User: What is the target, and where does the binder sit?

Reply: It is the lactose-specific EIIA component of the bacterial phosphotransferase system (PTS). The site is a helical face with a hydrophobic patch bordered by charged side chains.

User: Here is the target: MNREEATLLGFEIVAYAGEARSYLLEALKAAEKGDYDKAEALCEEANTSIKEAHKAQTSLLTMEASGDDIEYSVTMMHGQDHLMTTLLLRDLMKHLIELYKRESN

And the starting 76-residue minibinder: SRAILEQALSELEVAIAVLRRYKRRGAPPLLDEEKRPFRIIARTAGRLVRLVGTPDDGDVIDAIRRAARELVRLAN

The two are predicted to dock like this:
Amino acid sequence: MNREEATLLGFEIVAYAGEARSYLLEALKAAEKGDYDKAEALCEEANTSIKEAHKAQTSLLTMEASGDDIEYSVTMMHGQDHLMTTLLLRDLMKHLIELYKRESN
Amino acid sequence: SRAILEQALSELEVAIAVLRRYKRRGAPPLLDEEKRPFRIIARTAGRLVRLVGTPDDGDVIDAIRRAARELVRLAN
């Protein structure tokens, strides 16, 4: 995989991880307003986008494991970093939404 | 915060630069599946402006809007 191909794959990760993060941020805004059904639906949208980002990341890992020569791309690194921070936010979502529910009592 | 908008702008600018370089090198036209990530990046930047943008961010918001339009044009 040359650098240009790695860069395109990196943009795929950036796109889907970024989309997922935007859904998670919108879910928090919905929970802040008391619309917990909308917040849950947006978390599910984020999970769909995360699946797409994870497929692209898995393609890179598979190529490396098979011994393919992969040229480094800054966009690839940014995409993986973006995905990891988005996964952290997703893992926190249940707790963050629960905090909003407590405020509504 | 402004950092989220600046990250989105940086992603748009890098994508624009990459697509312009591919065009100058005579790369084949992108397949529809290859165009989709660039459209998502542009759409996501617009969503972030609505979700986190403030009046103090006007300069970065204007830059995002211009870059998002250019990225969609290049990806079409």
């Amino acid at each position: 995989m040359n650098r240009e191909e790695a860069t395109l794959l990196g943009f795929e990760i950036v796109a889907y991880a970024g989309e997922a993060r935007s859904y998670l941020l919108e879910a928090l805004k919905a929970a802040e307003k008391g619309d917990y059904d909308k917040a849950e639906a947006l978390c599910e949208e984020a999970n769909t986008s995360i699946k797409e980002a994870h497929k692209a990341q898995t393609s890179l890992l598979t190529m490396e494991a098979s011994g393919d020569d992969i040229e480094y791309s800054v966009t690839m690194m940014h995409g993986q970093d973006h995905l990891m921070t988005t996964l952290l936010l997703r893992d926190l979502m249940k707790h963050l939404i629960e905090l909003y529910k407590r405020e509504s009592n | 915060s402004r950092a989220i908008l600046e990250q989105a702008l940086s992603e748009l600018e890098v994508a624009i630069a990459v697509l312009r370089r591919y065009k100058r090198r005579g790369a084949p036209p992108l397949l529809d599946e290859e165009k989709r990530p660039f459209r998502i990046i542009a759409r996501t930047a617009g969503r972030l402006v609505r979700l986190v943008g403030t009046p103090d961010d006007g300069d970065v918001i204007d830059a995002i809007r211009r870059a998002a339009r250019e990225l969609v044009r290049l990806a079409n």

How certain are the effects of editing this binder?

Reply: All structures and outcomes here are computed predictions, plausible but untested by experiment.

User: The first design changes Gln7 to Ala and Ala15 to Lys, in helix 1. What happens?

Reply: Gln7 hydrogen-bonds to target Arg21, and Ala15 rests against target Phe11. Computed binding goes down, so the start remains the parent, the design that edits build on. Lys15 reaches target Phe11 and Val14, but the Arg21 bond and several neighbouring contacts disappear. Lysine may crowd the interface, though neither edit is isolated.

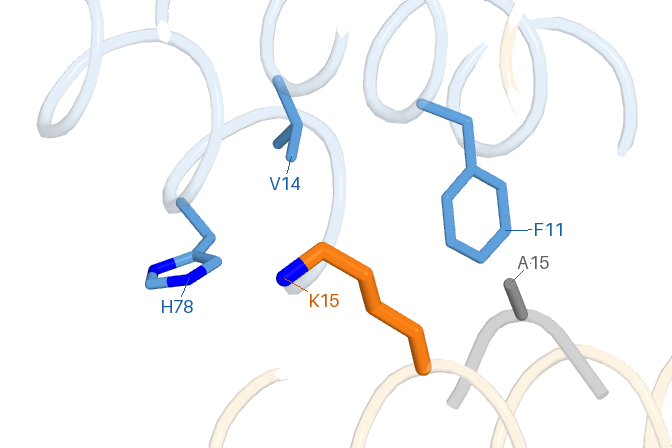
Ala15 to Lys near target Phe11, Val14 and His78, with the old side chain gray, the new one orange and target residues blue. Each close-up shows one of several predicted models, with close polar atoms joined by dashes; some don't hold up in repeat predictions, and the text doesn't count them.

User: And binder Val14 to Ala?

Reply: This helix 1 valine leans on target Phe11. The design comes out ahead in the prediction and becomes the parent. Alanine keeps the contact, perhaps fitting more easily beside the ring.

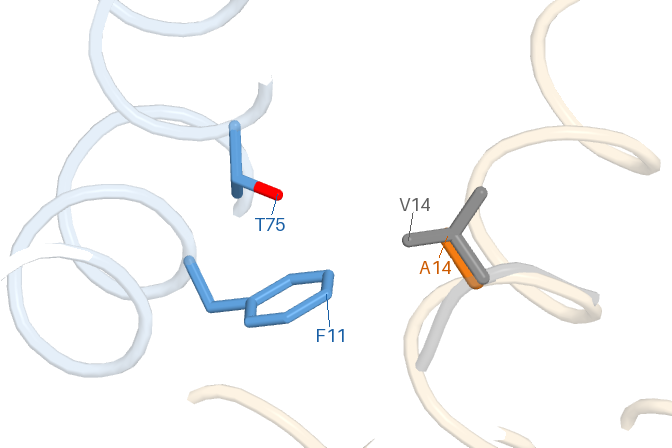
Val14 to Ala, with target Phe11 and Thr75.

User: What about Glu33 to Arg, in helix 2?

Reply: Glu33 makes no lasting contact with the target. Computed binding is essentially unchanged, and the parent stays. Arginine finds no partner either, which may be why reversing the charge matters little.

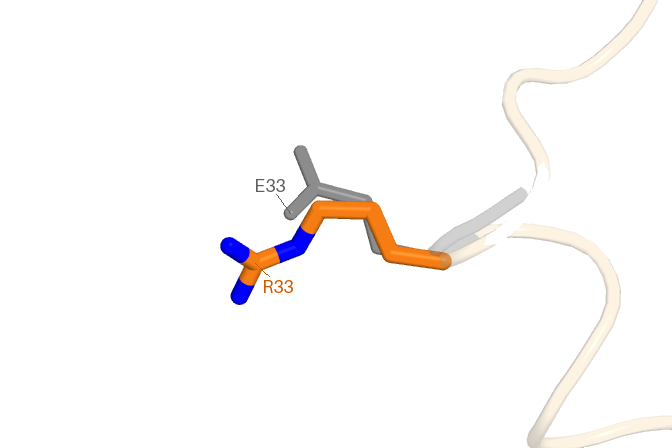
Glu33 to Arg, with no target residue close enough to draw.

User: Ala15 to Ile?

Reply: Ala15 lies against target Phe11. This is a far poorer predicted binder, and the edit is dropped. The variant cannot be placed reliably on the target, suggesting too little room for a branched side chain.

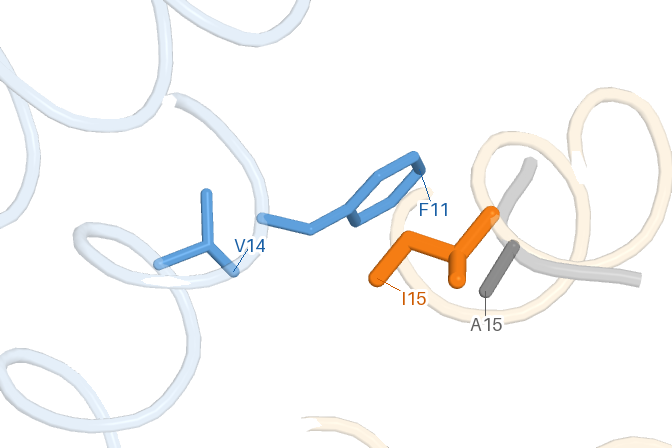
Ala15 to Ile laid onto the parent's pose, with target Phe11 and Val14.

User: How about Tyr22 to Arg together with Glu33 to Arg?

Reply: Tyr22, in helix 1, touches target Glu4 and Leu8 and hydrogen-bonds to the Glu4 backbone; Glu33 has no partner. The predicted effect is positive, and both edits carry forward. Arg22 forms a salt bridge with target Glu4, Arg33 stays free, and binder Arg36 gains a hydrogen bond to target Tyr16. Since Glu33 to Arg alone is neutral, Arg22's charge pairing is the likelier cause.

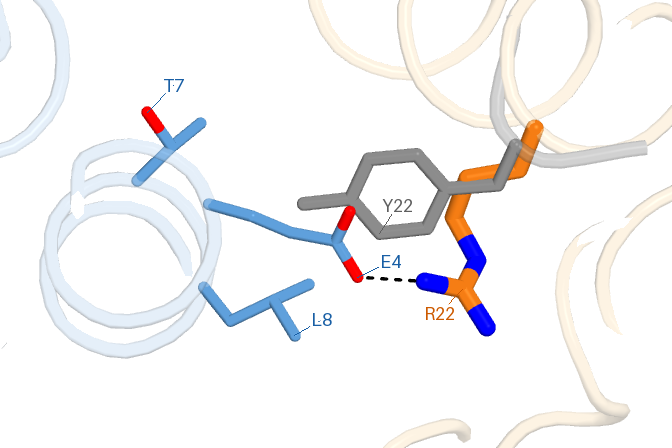
Tyr22 to Arg, with target Glu4, Thr7 and Leu8.

User: What does Ala15 to Gly do?

Reply: It removes the methyl group that meets target Phe11. The prediction is level, so alanine stays. Glycine only grazes the ring, and binder Arg36 loses its hydrogen bond, so neither contact seems essential.

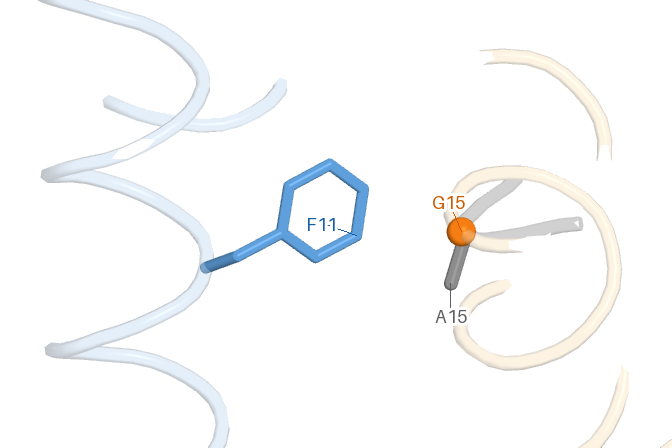
Ala15 to Gly, with target Phe11.

User: And Phe38 to Glu?

Reply: Phe38, in helix 2, nestles against target Leu8 and Phe11. Computed binding goes down sharply, and the parent stands. Glu38 holds no contact, the binder shifts, and hydrogen bonds to target Tyr16, Arg21 and His82 vanish. A carboxylate is probably too costly to bury against this hydrophobic patch.

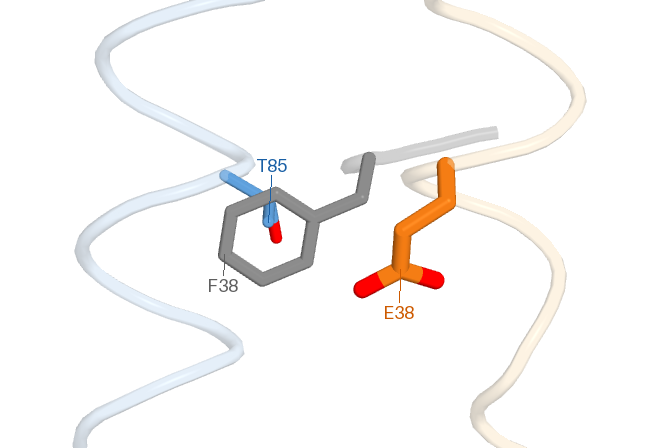
Phe38 to Glu, with the parent laid onto the new pose and target Thr85 drawn.

User: Pro37 to Ala?

Reply: Pro37, in helix 2, touches target Glu12. The edit is expected to help and joins the parent. Alanine keeps that contact, while binder Arg33 now reaches target Glu12 and binder Glu34 meets target Leu8. However, Glu34 also nears the like charge of Glu12, and binder Arg47 loses its salt bridge to target Glu26. Proline lacks a backbone hydrogen-bond donor, so alanine may let the helix settle better.

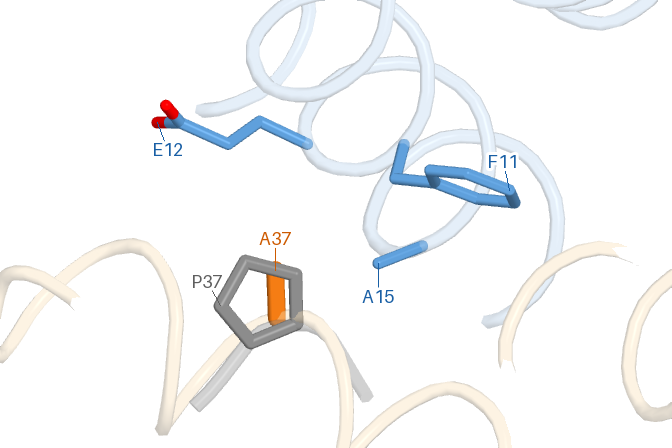
Pro37 to Ala, with target Phe11, Glu12 and Ala15.

User: What about Ala15 to Gly on this parent?

Reply: Ala15 still meets target Phe11. Again computed binding hardly moves, and alanine is retained. Glycine just brushes the ring, suggesting that smallness matters more here than the contact itself.

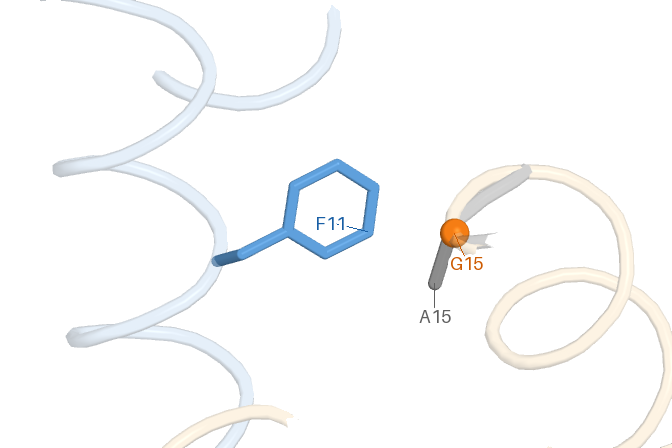
Ala15 to Gly beside target Phe11.

User: Gln7 to Glu with Ser10 to Ala?

Reply: In helix 1, Gln7 hydrogen-bonds to target Arg21, while Ser10 has no regular partner. The design ties in the prediction, and neither edit is kept. Glu7 makes a salt bridge with Arg21, and Ala10 stays free. The cost of stripping water from the charges may offset their attraction.

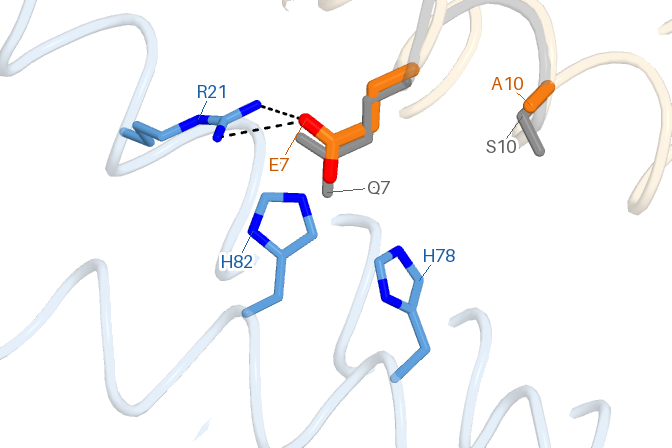
Gln7 to Glu and Ser10 to Ala, with target Arg21, His78 and His82.

User: How does Ile40 to Lys fare?

Reply: Ile40, in helix 2, lies across target Ala15, Tyr16 and Glu19. The design comes out far behind in the prediction and is set aside. The binder sits differently, with Lys40 unengaged. Despite the nearby glutamate, this spot apparently needs hydrophobic packing.

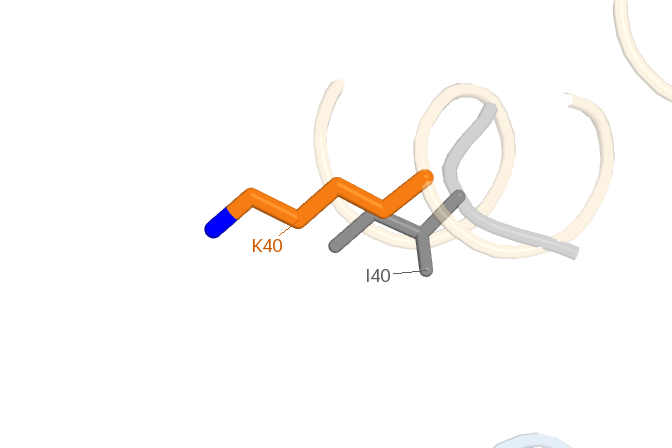
Ile40 to Lys, with the parent laid onto the new pose and no target residue near enough to draw.

User: And Val18 to Phe?

Reply: Val18, in helix 1, contacts target Phe11. The predicted effect is neutral, so valine stays. The new ring spans target Glu4, Thr7, Leu8 and Phe11, and binder Arg47 regains its bridge to target Glu26. The contacts don't explain why nothing is gained.

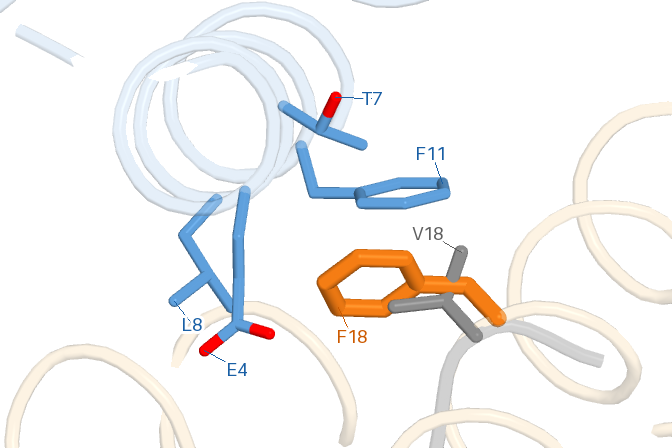
Val18 to Phe, with target Glu4, Thr7, Leu8 and Phe11.

User: What about Arg22 to His plus Arg47 to Ile?

Reply: Arg22 pairs with target Glu4, and Arg47, in helix 2, lies along target Ser22 and Tyr23. Together the edits are expected to hurt, and both arginines stay. His22 offers Glu4 a hydrogen bond in place of the salt bridge, and Ile47 only skims target Ser22. Binder Ala14 also leaves target Phe11, while binder Val18 reaches target Thr7. Lost charge pairing or shorter reach could be responsible; the edits can't be separated.

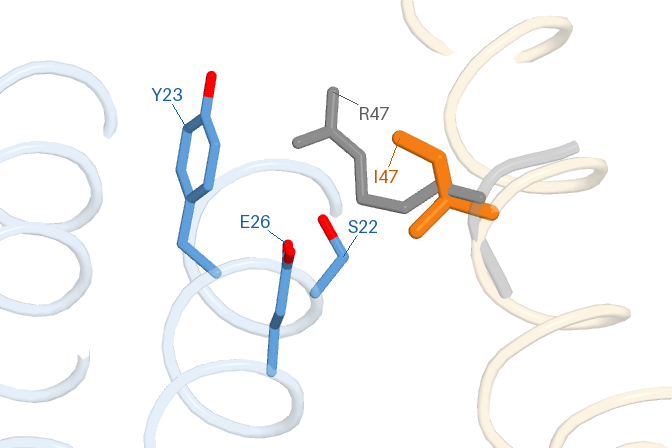
Arg47 to Ile, with target Ser22, Tyr23 and Glu26.

User: Thr44 to Val?

Reply: Thr44, in helix 2, lightly contacts target Gly18, Glu19 and Ser22. Computed binding holds steady, and the parent is unchanged. Valine sits more snugly against Gly18 and Glu19, and binder Arg47 bridges to target Glu26. Their similar shapes may make threonine and valine interchangeable here.

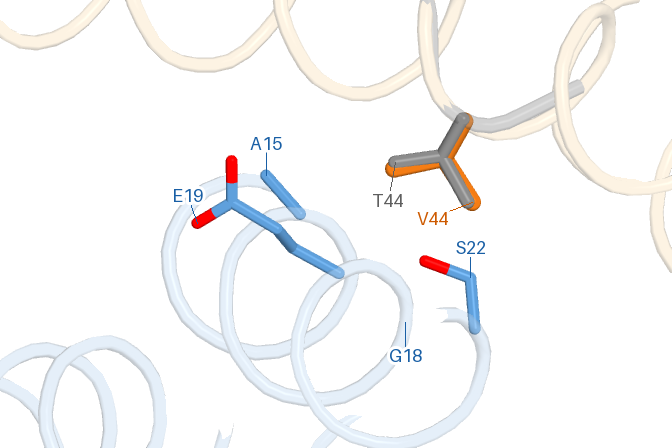
Thr44 to Val, with target Ala15, Gly18, Glu19 and Ser22.

User: What happens with Gln7 to Thr?

Reply: Gln7 supplies the hydrogen bond to target Arg21. The variant is a comparable predicted binder and isn't carried forward. The shorter threonine loses that bond and just grazes target His78, so the bond appears dispensable.

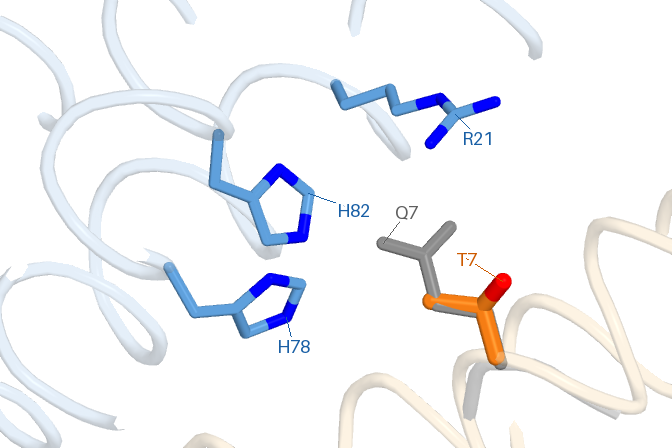
Gln7 to Thr, with target Arg21, His78 and His82.

User: And Arg36 to Ala?

Reply: Arg36, in helix 2, hydrogen-bonds to target Tyr16. The edit is expected neither to help nor to hurt, and arginine stays. Alanine doesn't engage the target; perhaps water readily replaces the bond.

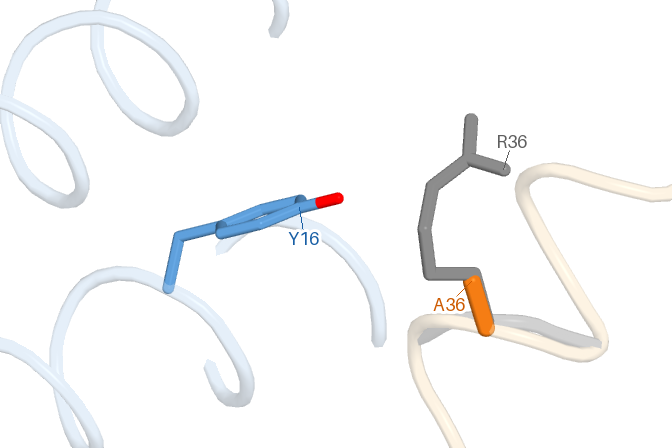
Arg36 to Ala, with target Tyr16.

User: Arg20 to Glu?

Reply: Arg20, in helix 1, has no stable partner on the target. The design comes out even in the prediction, leaving the parent in place. Glu20 has none either, so its charge is probably too remote to matter.

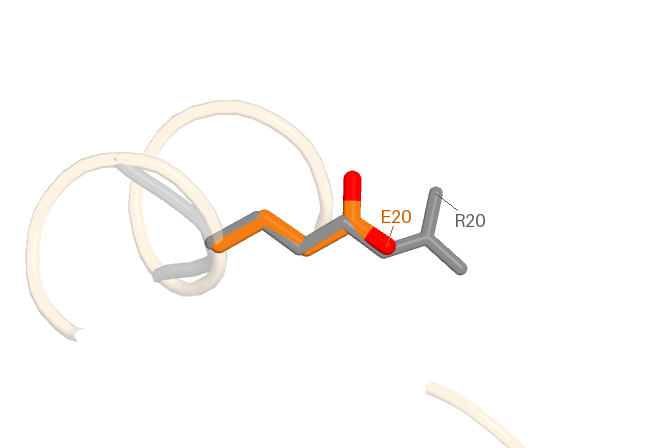
Arg20 to Glu, with no target residue within drawing distance.

User: Which design is best overall?

Reply: The one combining Val14 to Ala, Tyr22 to Arg, Glu33 to Arg and Pro37 to Ala. It is a far better predicted binder than the start, with a confidently modelled interface.

Its sequence is: SRAILEQALSELEAAIAVLRRRKRRGAPPLLDREKRAFRIIARTAGRLVRLVGTPDDGDVIDAIRRAARELVRLAN

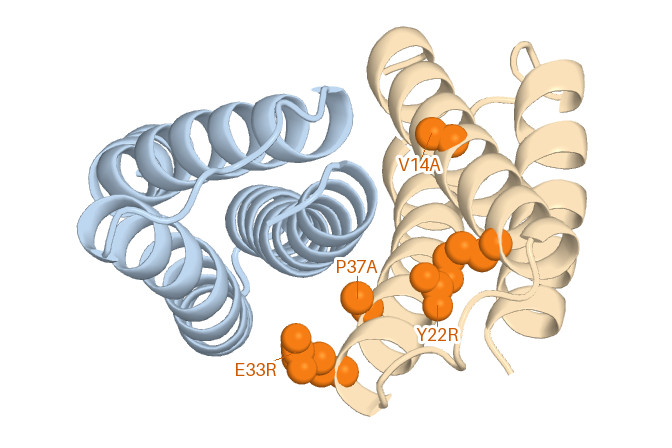
The final complex, with the target pale blue, the binder pale orange and side chains that differ from the start as orange spheres.

User: So what does this target want from a binder?

Reply: The predictions favor a hydrophobic centre, with binder Phe38 against target Leu8 and Phe11, and binder Ile40 across target Ala15, Tyr16 and Glu19. Beside target Phe11 they favor small binder residues: alanine at 14, and alanine or glycine at 15. Binder position 18 accepts valine or phenylalanine, and 37 does better with alanine than proline.

Around that centre, they favor binder Arg22 opposite target Glu4, and possibly the long Arg47. Binder Arg33 ends up in a salt bridge with target Glu12, though its own benefit is unproven. Binder Glu11, Ile41, Arg43, Leu48 and Leu51 also make contacts but are never varied, while positions 7, 10, 20, 36 and 44 allow some change.

The predictions argue against a charge at binder position 38 or 40 and against bulk at 15, and an added contact alone is no promise of better computed binding.